# Reshaping a minibinder against thiamine diphosphokinase

The starting design was a 64-residue minibinder that laid its N-terminal strand and second helix against a thiamine diphosphokinase from flowering plants (Mesangiospermae).

Target: MDSIRDDVKEFYSNLEVKIVDEADDQDTTDLHKCVAFICDNRPTLDKSNQLCILVAGALGGRFDHEVGNINVLYRFSNTRIVLLSDDCLIYLLPRTHSHEIFVLKSVEGPHCGLIPAGAPSASTTTTGLKWNLDDTAMSFGGLISTSNIALEEKITVHSDSDLLWTISIRHPNKKI

Starting binder: IIVWPFDPNKYSSEDDDVDEILKELKANAIVVDDDDDPEDIERDIELVKPVIKSILRQVRETER

Co-folded model of the target and the binder:
């Protein structure tokens, strides 16, 4: 029991030291360094398990920082990373899989988007949105899906490109 | 920036697990690139509370 707690404390202490030591590394952000360390040193999970990483405070503020933090999603596309803010969440849909997105309407939506922030897409197909794509090309600078609406609880996305999924978060007491 | 690694397969999607998940997140929170500020950690964990069930549902129902 005590040795497990000491191992956990050592893990986080080593992470703080690594982040400070790499503070001048202009090629990677502090979020990148944190995620890389977690992925390399997390205690082994069952192979049926997936590590999930929740991040707050990475959205908003300076735009170049926000873009750099979104870049982490692309750099670690095999890891479930969710960026949270007051207003939305964002995660990556890797092109390697077809995706089913389950929308909890009590807390998510209705406004959502699919954004090809990396490579262009020649073919994206969706179901469950108010404005679905059907073998539709998208690119930054061309067509992107913003101000879409999650109509169904289950949304499907298939694409030849990595896409950002974003959906609004409901605020129980905030009215516009 | 605050980061919370967690294993979603440790938890069911039942209501009791939300409180246990939040306790584990608070204990394992990683503060990146800022001074420690307990108010920021507490504020940011409140962002997670409404969406944690959605995240658990998403992880369990995603096709491979």

Binder I2, W4 and F6 made backbone hydrogen bonds to target A56, L54 and C52, pairing strand with strand. Binder I30, in a loop, rested on target Y12, L15, C34 and I38, while the second helix ran across target L84, I169, L104 and F102. All structures and binding effects here, however plausible, were computed rather than measured.

Each design made replacements in the parent, the best binder up to that point.

## I1M + P38D

I1M + P38D was predicted to improve on the parent. Isoleucine had touched only target A58, whereas the longer, flexible methionine also reached L31, V55 and G57. Binder position 38, in the second helix, had no steady target contact with either side chain. The extra packing offered one explanation, but the replacements were not separated. Both were carried forward.

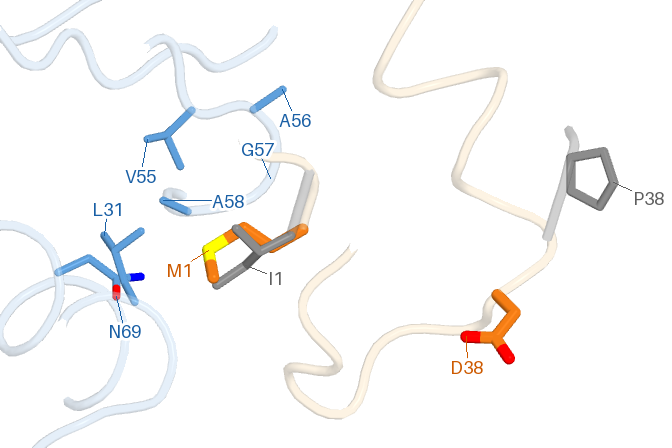
I1M + P38D with target L31, V55, G57 and A58, with old side chains in gray, new ones in orange and target residues in blue. Dashes in these pictures mark polar contacts in a single prediction; the description keeps to bonds found in a majority of the models.

## I2E + I52S

With I2E + I52S, the modelled complex formed far less readily. No reliable pose emerged, so the new contacts could not be read. Binder I2 had paired with target A56, and I52 had only grazed target L54. Making hydrophobic residues polar may have disturbed the strand pairing or the binder's own fold. The parent stayed.

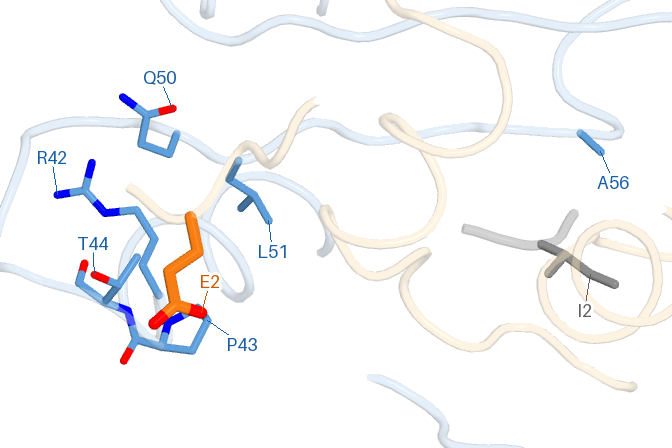
I2E, laid onto the parent's pose, with target R42, Q50, L51 and A56.

## V3I + V31D

V3I + V31D showed a loss in predicted affinity and was dropped. Isoleucine kept valine's packing on target C34 and V55 and added L31, while binder position 31 still made no steady contact. The contacts did not explain the loss.

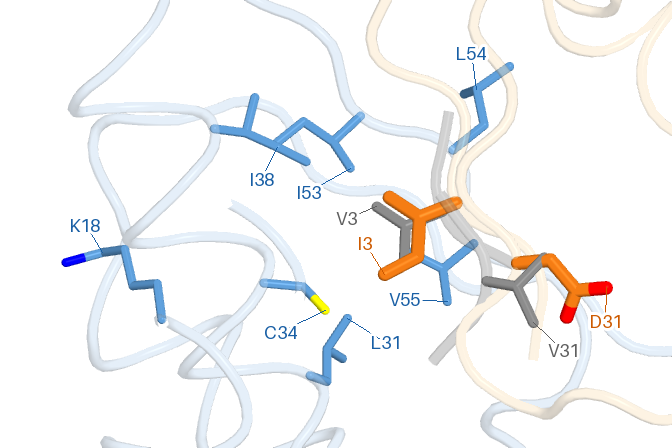
V3I + V31D with target L31, C34 and V55.

## M1L + E61K

M1L + E61K made no real difference to predicted binding and was not kept. Leucine held target L31 and A58 but exchanged V55 and G57 for D30. Lysine left target F102 for a salt bridge with E100 and a backbone hydrogen bond with S98, while binder Q58 lost its bonds to the target backbone. Gains and losses may have cancelled.

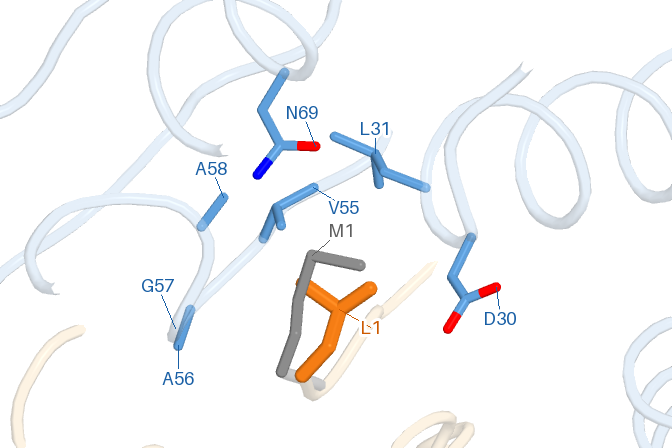
M1L with target D30, L31, V55, G57 and A58.

## W4Y

After W4Y, the complex was predicted to form more readily, and this design became the parent. Tyrosine kept the backbone bond and packing with target L54 but gave up A56. Elsewhere, binder I55 gained target C52 and binder Q58 lost target I101. Perhaps the smaller ring let the strand and helix settle better together.

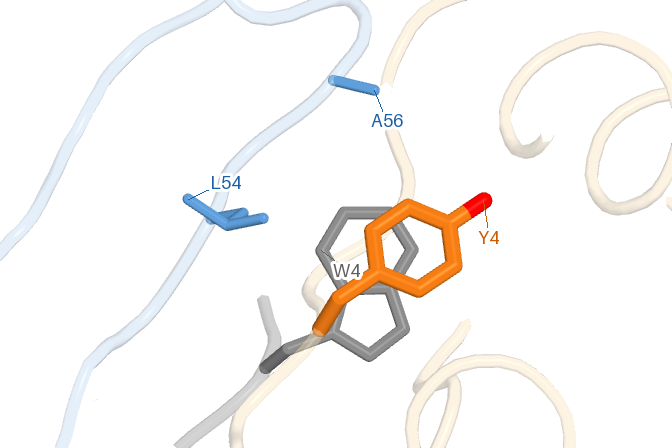
W4Y with target L54 and A56.

## I30L + I55N

I30L + I55N brought a large loss in computed affinity and was discarded. Leucine retained target C34 and I38 but lost Y12 and L15. Asparagine abandoned target C52 and L54 and only brushed V82, and binder R57 and Q58 lost polar contacts. Thinner hydrophobic packing at either site could have been responsible.

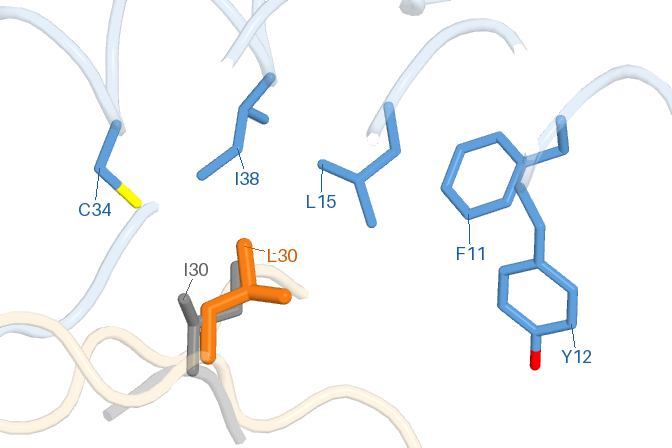
I30L with target Y12, L15, C34 and I38.

## I2P + V48A

I2P + V48A was a predicted step back, so the parent stood. Proline kept the backbone bond to target A56 and packed against it, and alanine, like valine, hardly touched target L54 and L84. However, binder S54 lost target L104, and binder I55 lost target C52 and L54, suggesting that the helix had shifted.

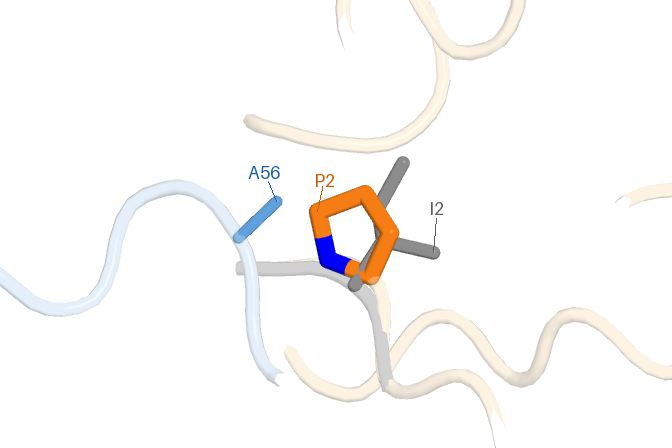
I2P with target A56.

## A29G + I30V

With A29G + I30V, the modelled complex formed less readily, and neither replacement was kept. Binder position 29 lost its backbone hydrogen bond to target Y12. The shorter valine held only target L15, letting go of Y12, C34 and I38. A more flexible loop and a poorly filled patch were both plausible causes.

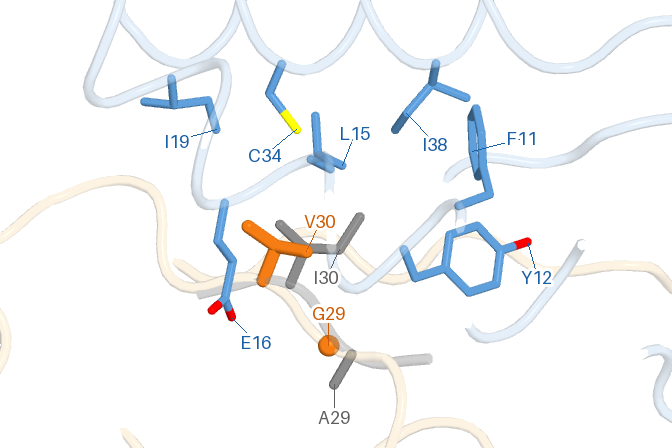
A29G + I30V with target Y12, L15, C34 and I38.

## F6M + Q58K

F6M + Q58K left predicted affinity essentially unchanged and was set aside. Methionine preserved the backbone bond and packing with target C52 but lost L54. Lysine gave up glutamine's bonds to the backbone of target E100 and F102, which therefore seemed dispensable in this combination.

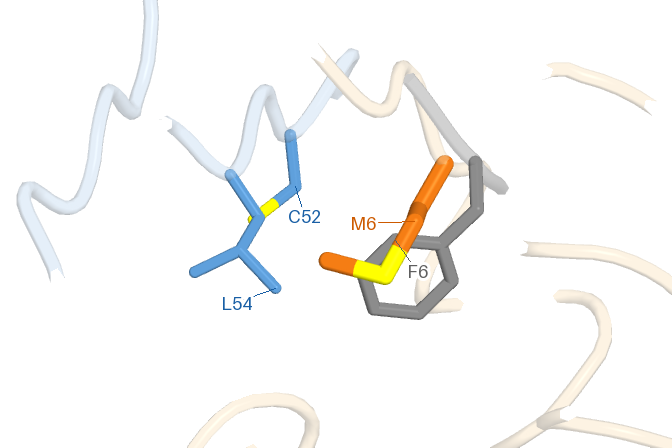
F6M with target C52 and L54.

## I2V

I2V was predicted to match the parent, which was retained. Valine made the same backbone bond to target A56. Both side chains are β-branched and suit a strand, so the missing carbon apparently mattered little.

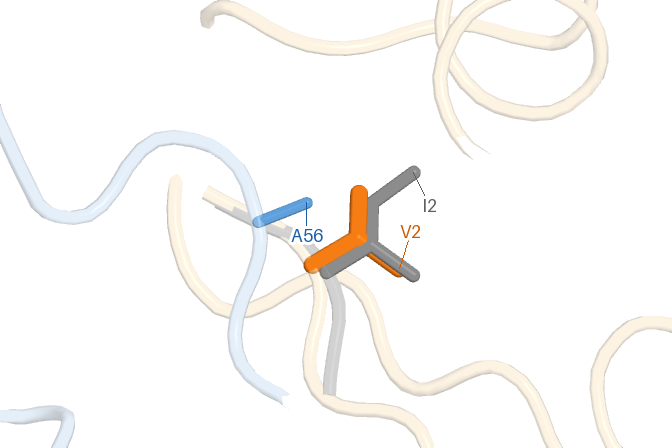
I2V with target A56.

## M1V

After M1V, the complex was expected to form about as readily, and methionine stayed. Valine only skimmed target L31, V55, G57 and A58, although binder L25 and V48 gained packing on target L54. Close packing at position 1 thus looked optional, a caution against crediting methionine alone for the earlier gain.

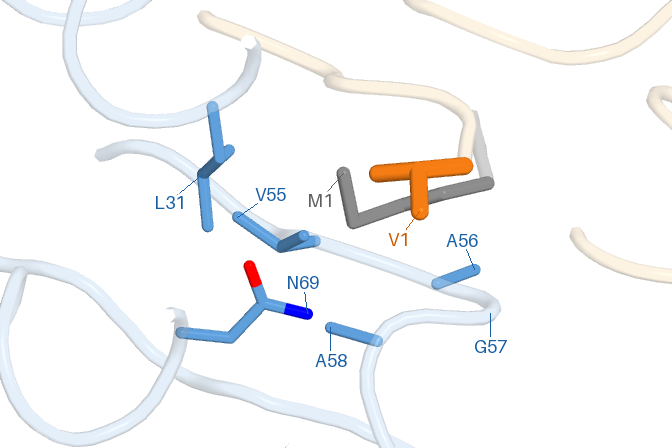
M1V with target L31, V55, G57 and A58.

## P5F + S54I

P5F + S54I gave no clear change in computed affinity and was not adopted. Phenylalanine extended proline's contact with target I38 to R42 and I53. Isoleucine packed on target L104 and E108 but could not make serine's hydrogen bond to E108, and binder Y4 lost its packing on target L54. The added bulk brought no net benefit.

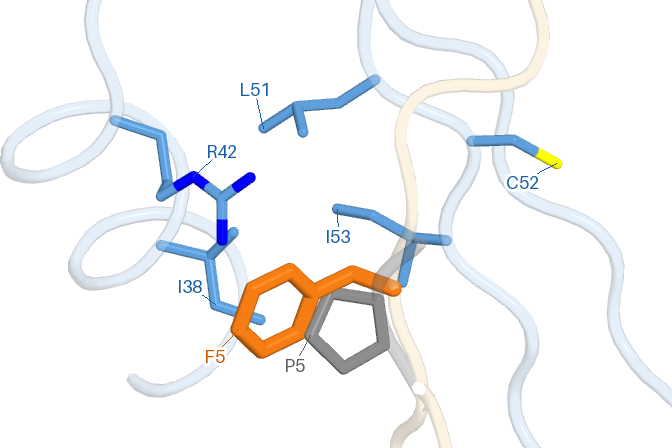
P5F with target I38, R42 and I53.

## P50F + S54L

P50F + S54L fell far below the parent in predicted binding and was dropped. Phenylalanine added target P172 to proline's contact with V107, while leucine packed on target L104 and E108 without the hydrogen bond. Isoleucine had forfeited that bond with no net cost, so the bond was unlikely to be the whole explanation. Lost contacts at binder F6, R57 and Q58 suggested a wider disturbance.

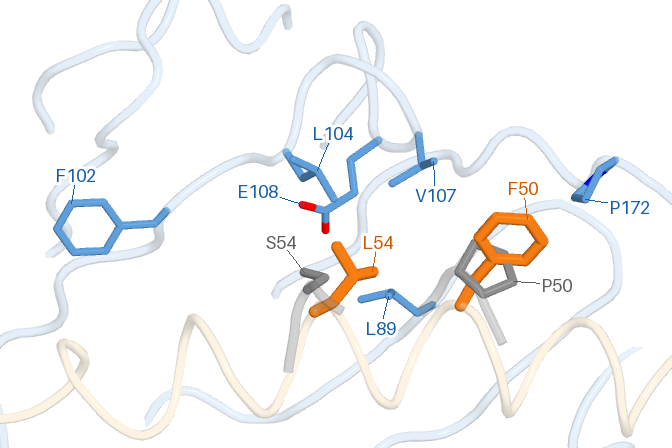
P50F + S54L with target L104, V107, E108 and P172.

## S54Y + I55Y

With S54Y + I55Y, the complex was predicted to form less readily, and the parent remained. Binder Y54 kept target L104 but lost the bond to E108, and binder Y55 swung from target C52 and L54 to L89 and E108. The neighbouring rings may have crowded the helix. Binder D7 also approached target D46, a like charge.

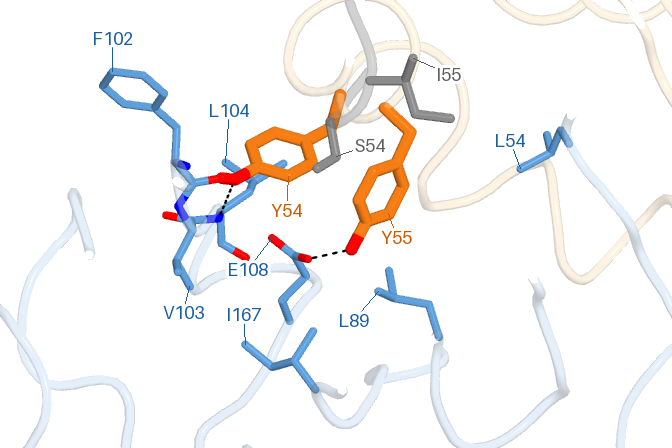
S54Y + I55Y with target L54, L89, L104 and E108.

## N9P + P50Y

N9P + P50Y gained predicted affinity and became the parent. Binder position 9 lost its contact with target Q50. At position 50, where proline had touched only target V107, tyrosine also lay against I169, R170, H171 and P172 and hydrogen-bonded to the R170 backbone, a bond phenylalanine's ring could not offer. Binder D7 gained a salt bridge with target R42. Tyrosine was an attractive explanation, though it was not tested alone.

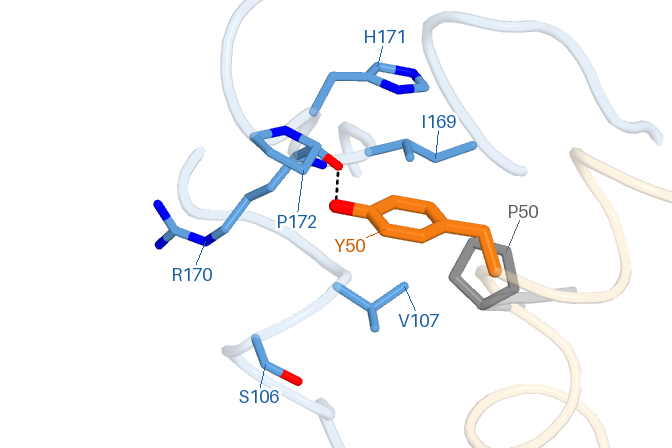
P50Y with target V107, I169, R170, H171 and P172.

## R57D

R57D was a large predicted regression, so arginine stayed. Both side chains packed on target F102, but binder L25, D44 and L47 lost contacts with target L54, A56 and S85, respectively. Arginine's original salt bridge with target E153 was already absent in the parent. Even so, a negative charge near that glutamate may have been unfavorable, and aspartate is a poor helix former.

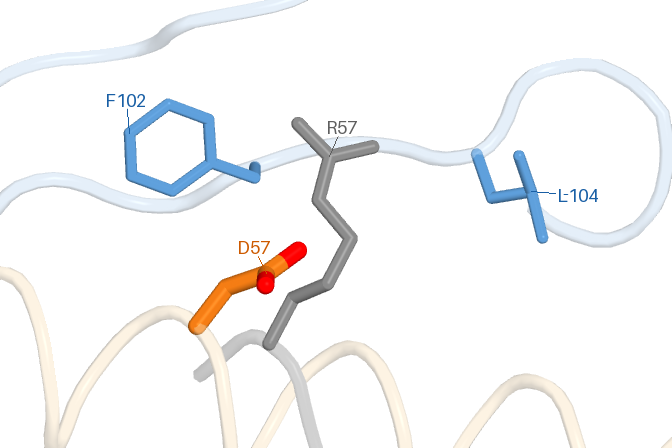
R57D with target F102 and L104.

## V31I + D34P

After V31I + D34P, the modelled complex formed more readily, and both replacements were kept. Binder position 31 still only grazed target E16, and position 34 made no steady contact. Elsewhere, binder I30 regained target Y12, and binder R64 picked up target H97. Proline may have stiffened the loop, but direct contacts did not explain the gain.

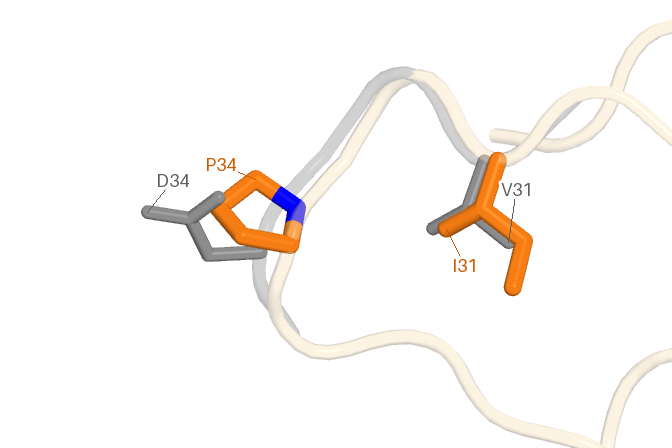
V31I + D34P, with no target residue close enough to be drawn.

## The resulting binder

The best design carried I1M + W4Y + N9P + V31I + D34P + P38D + P50Y. It was predicted to bind far better than the starting design, with a confidently modelled interface.

Final binder: MIVYPFDPPKYSSEDDDVDEILKELKANAIIVDPDDDDEDIERDIELVKYVIKSILRQVRETER

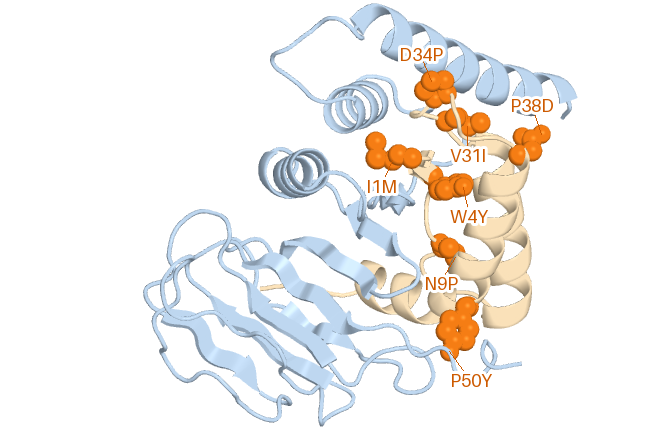
The whole final complex, with the target in pale blue, the binder in pale orange and the changed side chains as orange spheres.

## What this target wants

The predictions favored a binder strand pairing through positions 2, 4 and 6 with target A56, L54 and C52. Isoleucine or valine suited position 2, and tyrosine outperformed tryptophan at 4, the only gain traced to a single replacement. Position 1 accepted several aliphatic side chains.

They also favored keeping isoleucine at binder position 30, on target Y12, L15, C34 and I38, and at 55, on target L54, although both were only changed alongside other residues. Along the helix, the preferred combination had tyrosine at 50 reaching the target R170 backbone, serine at 54 bonding to target E108, and arginine at 57 over target F102.

The clearest thing to avoid was aspartate at binder position 57. Designs with polar replacements for the binder's hydrophobic residues, or with rings at both 54 and 55, also fared worse in the models. Extra contacts did not guarantee better predicted binding, and replacements with almost no target contact could still improve it.